Side-chain swaps in a nanobody designed against a bacterial JAB1/MPN protease

A phenylalanine on one of the target's helices sits where the framework of the starting nanobody meets its three binding loops, CDR1, CDR2 and CDR3. The target is a bacterial JAB1/Mov34/MPN/PAD-1 ubiquitin protease, possibly one domain of it. All structures and outcomes here come from computation, and none from experiment.

Target sequence: MIIINQQQIQEIVRHSRDCLPNEGCGLLGGIWAGECKMVKKVYLMRNIDESPEHFSMDAREQFAAVADMRKNGWNLLGNFHSHPATPSRPSLEDVRLAFDPSLSYLILSLLQPDCPVLNSFLICSNDVKKEKMIHSEWVPYG

Starting nanobody: QVQLQESGGGLVQPGGSLRLSCAASGTTYGFILMGWYRQAPGKERELVASILTAILPNYAESVEGRFTISRDNVKNTLYLQMNSLKPEDTAMYYCRDYWDDSWGQGTQVTVSS

The predicted pose of the binder on its target:
Amino acid sequence: MIIINQQQIQEIVRHSRDCLPNEGCGLLGGIWAGECKMVKKVYLMRNIDESPEHFSMDAREQFAAVADMRKNGWNLLGNFHSHPATPSRPSLEDVRLAFDPSLSYLILSLLQPDCPVLNSFLICSNDVKKEKMIHSEWVPYG
Amino acid sequence: QVQLQESGGGLVQPGGSLRLSCAASGTTYGFILMGWYRQAPGKERELVASILTAILPNYAESVEGRFTISRDNVKNTLYLQMNSLKPEDTAMYYCRDYWDDSWGQGTQVTVSS
Repeated sequence: MIIINQQQIQEIVRHSRDCLPNEGCGLLGGIWAGECKMVKKVYLMRNIDESPEHFSMDAREQFAAVADMRKNGWNLLGNFHSHPATPSRPSLEDVRLAFDPSLSYLILSLLQPDCPVLNSFLICSNDVKKEKMIHSEWVPYG
Repeated sequence: QVQLQESGGGLVQPGGSLRLSCAASGTTYGFILMGWYRQAPGKERELVASILTAILPNYAESVEGRFTISRDNVKNTLYLQMNSLKPEDTAMYYCRDYWDDSWGQGTQVTVSS
């Protein structure tokens, strides 16, 4: 399961809205407490594809995020991206690109921009499971 | 700490192909963010390609469309497929694990007629 607080959710939502009509993306850094992932920092990334259906991250920004995680003693916990026009579900390409079944794959749907939907997924080979997401401060988002 | 070993370099004619391999041993943490770099004589080491899970790979403009980075998580091996090779691709090629900040020893690629 993954623990994320209200401020971190707002960073994801605001960044992803600002990227419209393109996908927003970023990385999640933090710590493991047993089987629980605790998000310590959201790394907001520029989508260099500039696409509503695809994303890739600038290599220098990826390197900087990984270096920051190492400096703070954090792990890479997962990534996020937004779907401007589709529900919060992984695409076939998202599943194909997933190499680490321990990582959380967060997908924010902006199909209704005023009612964003954020879900987390675990991907093992072609098997997709919705991961339990715990909000440290509860706020209704739809 | 992860240990990296490159292989697959050699001498090839222009227009030819090579496939580089980078075998990783040690912790699997080292396979989160990986890259291929190259260094030609008298030049600085430059990024050729990088890959992070669930994200499309990055390529240097000079190799885009010709080179493909990939990984095999079962074998803990990173690959660089190099097609349509040109003399300017001649360099020592290194793999890097950003998590451990580890480098391989390198493999020489030489493209000449």

Numbering runs sequentially along each chain and follows no antibody scheme. The phenylalanine is target Phe63, covered by nanobody Leu33, Leu47, Ser50 and Tyr98. CDR2 stretches from target Phe55 and Met57 to target Leu97, Phe99 and Tyr105, while nanobody Trp99 in CDR3 lies against target Val66 and Met69. Each trial alters the template, meaning the best design so far. From here on, residues belong to the nanobody unless marked as the target's.

The first trial, Ile51Val in CDR2, is predicted to be neutral. Neither side chain makes steady contact with the target, which may be why losing a methyl group matters little. The template keeps its isoleucine.

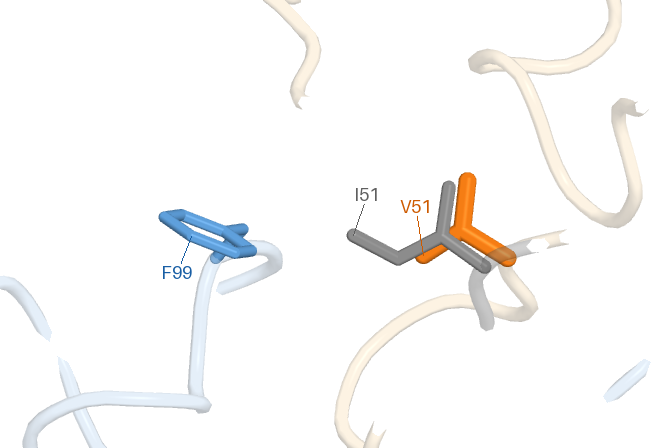
Ile51Val near target Phe99, with the old side chain gray, the new one orange and target residues blue. Only one of the repeated predictions is pictured each time, with dashes for its possible hydrogen bonds; the text goes by what most predictions agree on, which may be fewer bonds.

Trial 2 combines Thr53Ser in CDR2 with Tyr98Phe in CDR3, and the modelled interaction gets stronger. Thr53 rests against target Phe99 and Leu103, whereas Ser53 hydrogen-bonds to the backbone of target Phe99 and Asp100 and to target Tyr105. Shedding the methyl plausibly lets the hydroxyl settle among these partners. Phe98 meets target Phe63 just as the tyrosine does. Elsewhere, Ile51 reaches target Phe99, and the nanobody's Asp100 forms a salt bridge with target Arg70. Credit cannot be divided between the swaps, and both enter the template.

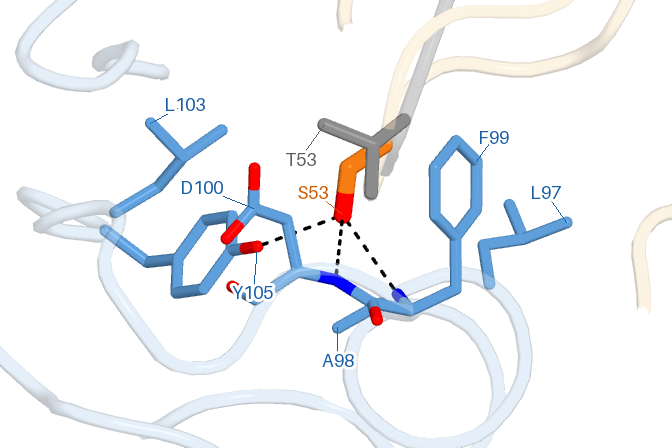
Thr53Ser with target Leu97, Phe99, Asp100 and Tyr105.

Ser53Tyr, in trial 3, is predicted to weaken binding greatly. The model finds no reliable placement for this nanobody. Tyrosine retains a hydroxyl but holds it at the far end of a bulky ring, probably out of reach of the serine's partners. Ser53 stays.

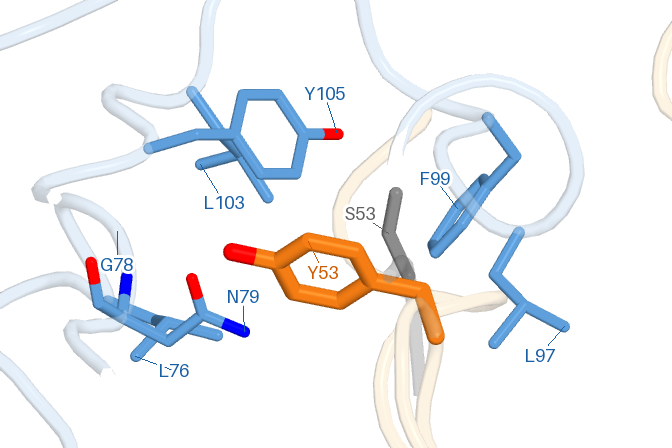
Ser53Tyr with target Asn79, Phe99, Leu103 and Tyr105.

Trial 4 pairs Phe31Tyr in CDR1 with Ser53Val and is expected to reduce affinity sharply. Phe31 only grazes target Phe99 in the template, and the variant's position is uncertain. Valine cannot make serine's side-chain hydrogen bonds, a likely cost, although the other swap may contribute. Neither is kept.

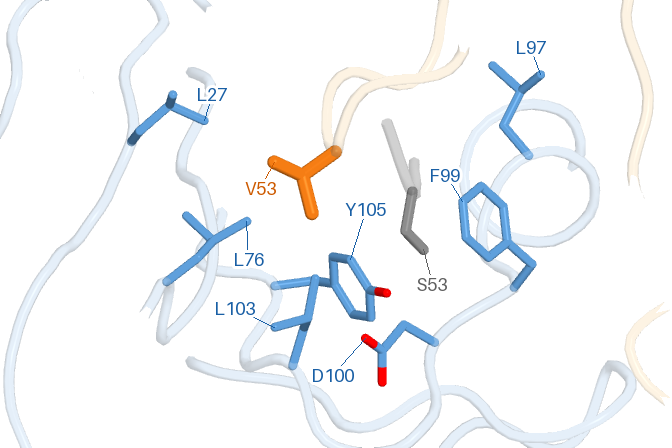
Ser53Val, laid onto the earlier design's pose, with target Phe99, Asp100 and Tyr105.

With Tyr29Leu in CDR1 and Phe98Arg, trial 5 is predicted to be strongly deleterious. No dependable complex emerges, and the template stands. Tyr29 merely brushes target Asn75, but Phe98 lies on target Phe63, where a charged side chain would presumably be a poor substitute for a nonpolar ring.

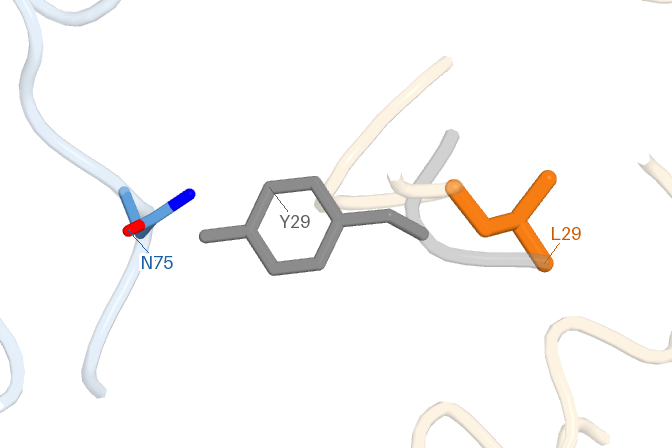
Tyr29Leu beside target Asn75.

Trial 6 makes Tyr29His and Ala54Val, and the modelled interaction gets weaker. His29 has no steady partner. Ala54 forms a backbone-to-backbone hydrogen bond with target Leu97, while Val54 instead bonds to target Asn79 and leans on target Leu76, Leu103 and Tyr105. Ser53 also loses hold of target Phe99, suggesting that the branched valine displaces the loop. Both swaps are dropped.

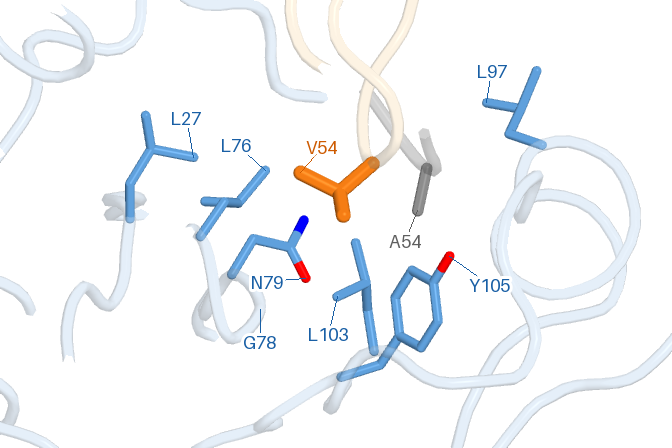
Ala54Val with target Leu76, Asn79, Leu97 and Tyr105.

Leu52Tyr and Ala54Ser, the CDR2 swaps of trial 7, are predicted to weaken binding severely. In the template, Leu52 touches target Leu27 and Ala54 sits against target Ala98 and Tyr105. Both swaps add size and polarity to largely nonpolar contacts, but without a trustworthy pose the cause remains open. The template is unchanged.

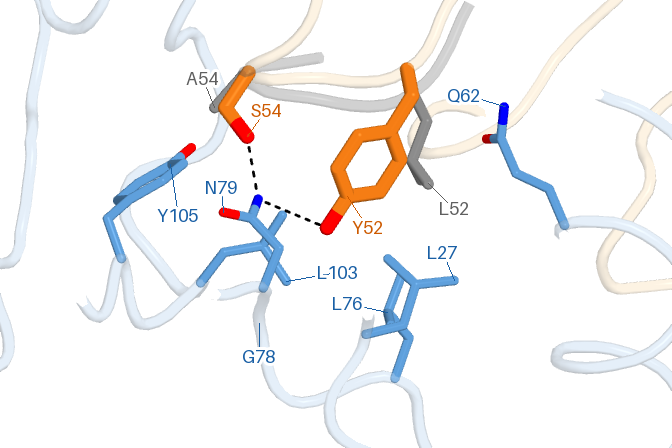
Leu52Tyr and Ala54Ser with target Leu27, Leu76, Asn79 and Tyr105.

For trial 8, Ile51Leu with Pro57Ala, affinity is expected to fall steeply. Ile51 now contacts target Phe99, while Pro57 hardly reaches target Leu97. The variant cannot be placed with confidence and is set aside. Proline restricts the backbone, so its removal might loosen CDR2, though the contacts do not settle this.

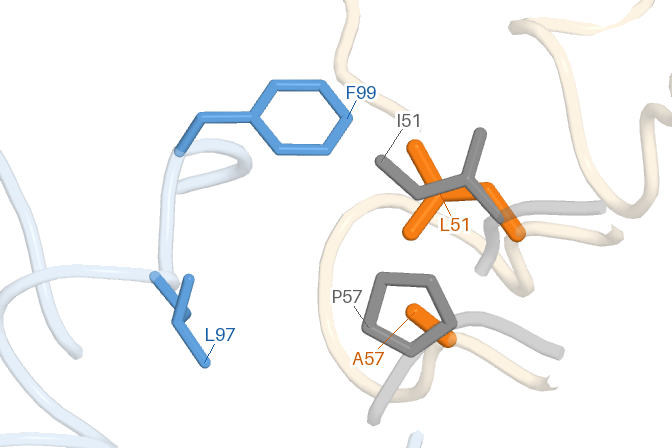
Ile51Leu and Pro57Ala with target Leu97 and Phe99.

In trial 9, Ser50Tyr and Ile55Val are together predicted to be highly deleterious. Again the pose is unreliable. Ser50 already abuts target Phe63, perhaps leaving no room for a ring, and valine offers less surface than Ile55 to target Phe55 and Met57. Neither swap carries forward.

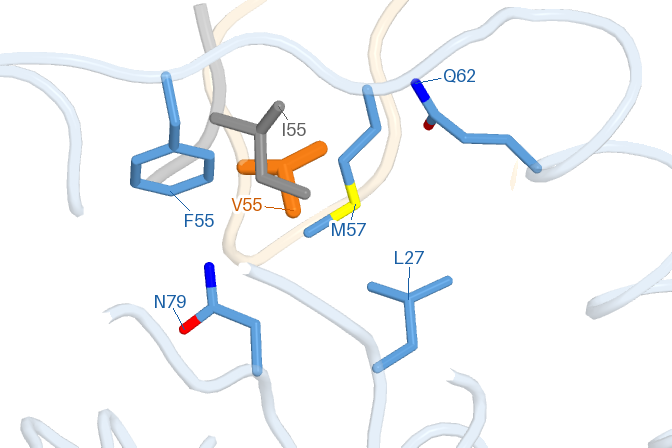
Ile55Val with target Phe55, Met57 and Asn79.

Trial 10 brings Ser53Met and Asn58Gly, which are predicted to weaken binding. Met53 trades the serine's hydrogen bonds for nonpolar contact with target Leu76 and Leu103. Gly58 gives up the asparagine's bonds to target Gln62 and the backbone of target Met57. The nanobody shifts, and new bonds to target Gln62 from Ser50 and Leu56 apparently fail to compensate. The template remains.

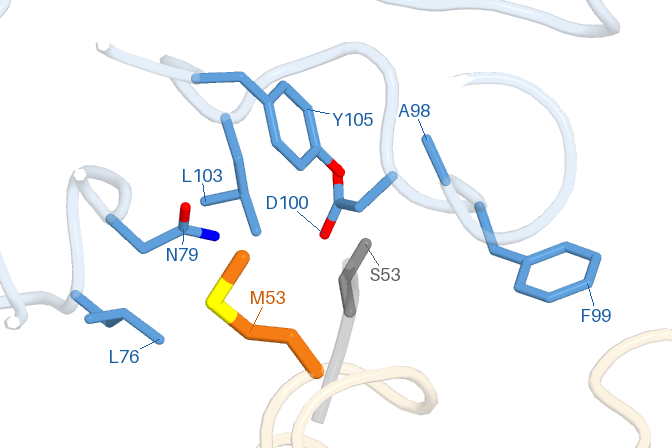
Ser53Met with target Leu76, Phe99, Asp100 and Leu103.

Tyr29His and Leu56Arg make up trial 11, and the modelled interaction gets much stronger. His29, like the tyrosine, only skims target Asn75. Leu56 lies against target Ser56 and Leu97, whereas Arg56 forms salt bridges with target Asp49 and Glu93 and hydrogen-bonds to target His54. A long, positive side chain suits this acidic patch and is the likelier source of the gain, although it is never tested alone. The salt bridge to target Arg70 disappears. Both swaps join the template.

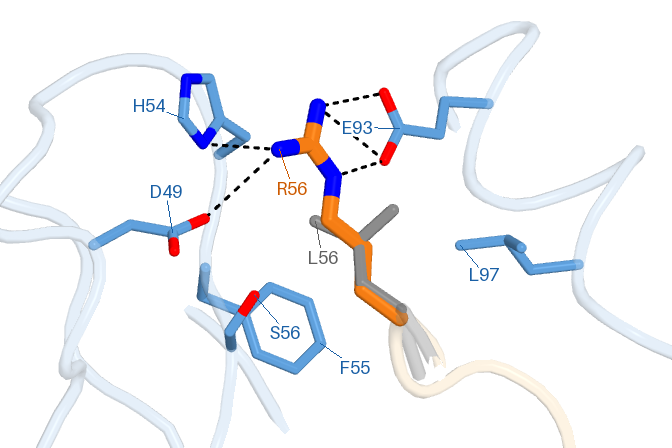
Leu56Arg with target Asp49, His54, Glu93 and Leu97.

Trial 12, Arg56Phe plus Phe98Leu, is expected to reduce affinity greatly. Phe56 lies against target Phe55, Met57 and Asn79, abandoning the arginine's salt bridges, while Leu98 still touches target Phe63. The lost charge pairing seems the main cost, though the smaller leucine may add to it. Both are discarded.

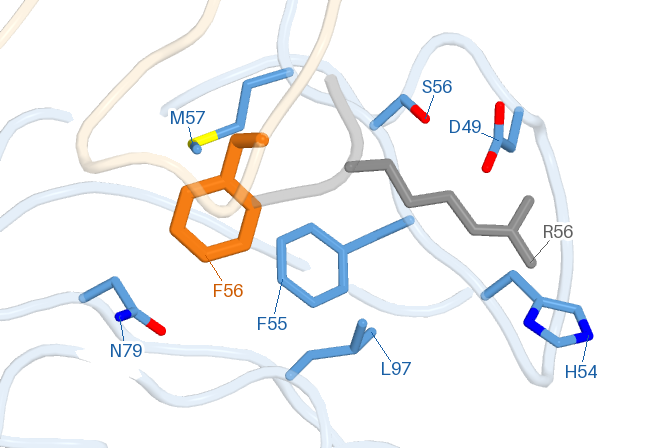
Arg56Phe with target Asp49, His54, Phe55 and Met57.

Leu52Trp and Ser53Ala, in trial 13, are predicted to be severely deleterious. Trp52 keeps the leucine's contacts with target Leu27 and Leu76 and adds target Asn79. Ala53 bonds to that asparagine through its backbone but lacks the serine's hydroxyl bonds. Leu33, Ser50 and Ile51 each lose a contact, as if the larger ring were pushing the surfaces apart. The template holds.

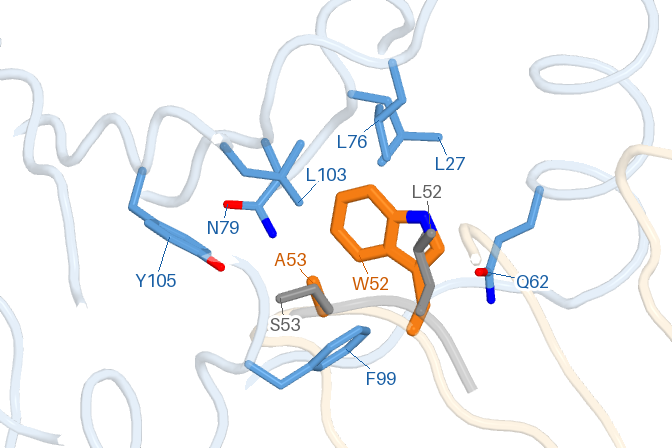
Leu52Trp and Ser53Ala with target Leu27, Leu76, Asn79 and Phe99.

With Ser53Gly and Ile55Leu in trial 14, the modelled interaction gets weaker. Leu55 preserves contact with target Phe55 and Met57 and adds target Asn79, but Gly53 scarcely meets the target. Ala54 also loses its bond to target Leu97, so the missing serine may leave the loop less well anchored. The pair is not retained.

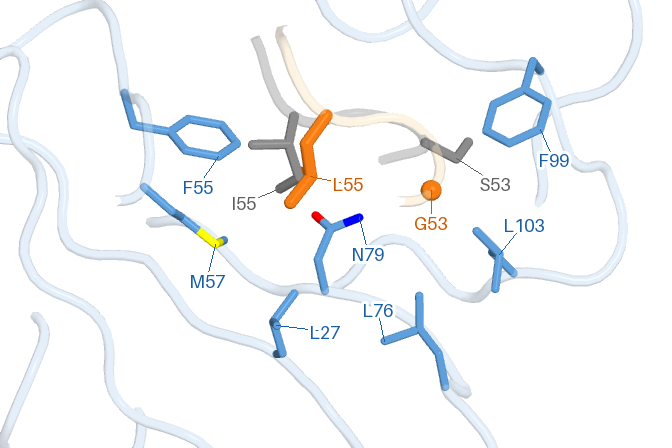
Ser53Gly and Ile55Leu with target Phe55, Met57, Asn79 and Phe99.

Trial 15 introduces Ala54Tyr and Ile55Phe and is predicted to weaken binding drastically. Tyr54 moves onto target Phe99 and Asp100, forfeiting the backbone bond to target Leu97. Phe55 on the nanobody leaves the isoleucine's partners for target Leu27 and Asn79. The rings seem too large for the loop's original seat, and neither is adopted.

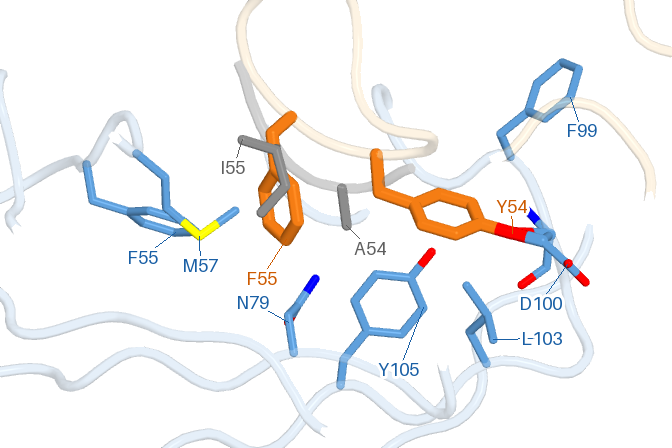
Ala54Tyr and Ile55Phe with target Phe55, Met57, Phe99 and Tyr105.

Ala54Gly, in trial 16, is expected to enhance affinity. Gly54 gives up the alanine's contacts with target Ala98 and Tyr105 but keeps the backbone bond to target Leu97, and Ser53 regains contact with target Asp100. Glycine's small size and backbone freedom probably ease the fit, consistent with the poorer showing of every variant with a larger residue here. The swap is kept.

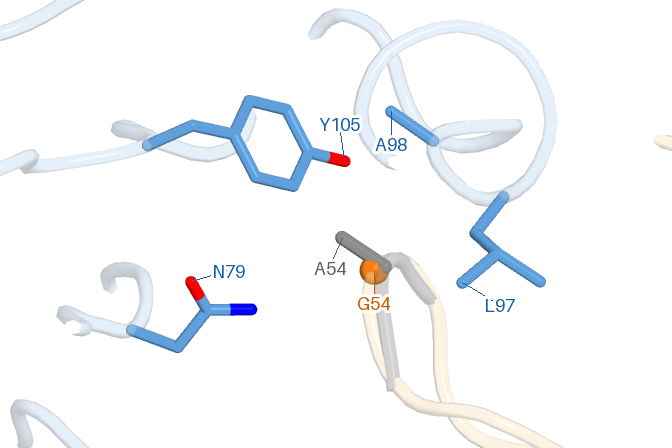
Ala54Gly with target Asn79, Leu97, Ala98 and Tyr105.

This design is the best overall, carrying Tyr29His, Thr53Ser, Ala54Gly, Leu56Arg and Tyr98Phe. Its interface is modelled with confidence, and its predicted binding is far stronger than that of the start.

Final nanobody: QVQLQESGGGLVQPGGSLRLSCAASGTTHGFILMGWYRQAPGKERELVASILSGIRPNYAESVEGRFTISRDNVKNTLYLQMNSLKPEDTAMYYCRDFWDDSWGQGTQVTVSS

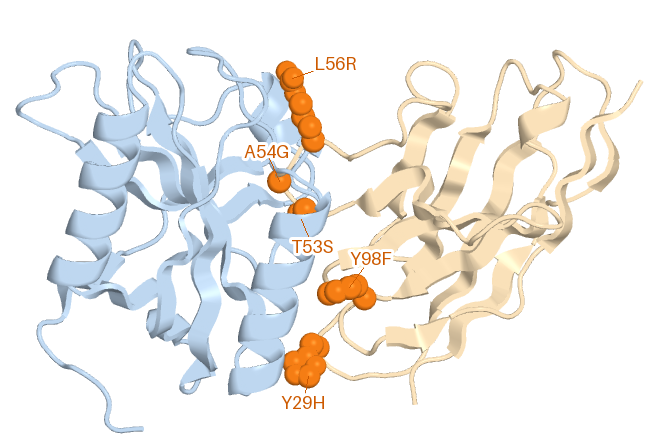
The final complex, with the target pale blue, the nanobody pale orange and the side chains that differ from the start as orange spheres.

Against this target, the predictions favor a compact CDR2 with well-placed polar groups: serine at 53 for the backbone of target Phe99 and Asp100 and for target Tyr105, glycine at 54 against target Leu97, and arginine at 56 for target Asp49 and Glu93. The best design also retains Asn58 beside target Gln62, medium-sized aliphatic side chains at 52 and 55, a ring at 98 on target Phe63, and Trp99 on target Val66 and Met69, though none of these is varied alone. The predictions argue against added bulk at 53 and 54 and, less certainly because the swaps come in pairs, against rings at 50, 52 and 55, a charge at 98, or losing the hydroxyl at 53 or the positive charge at 56.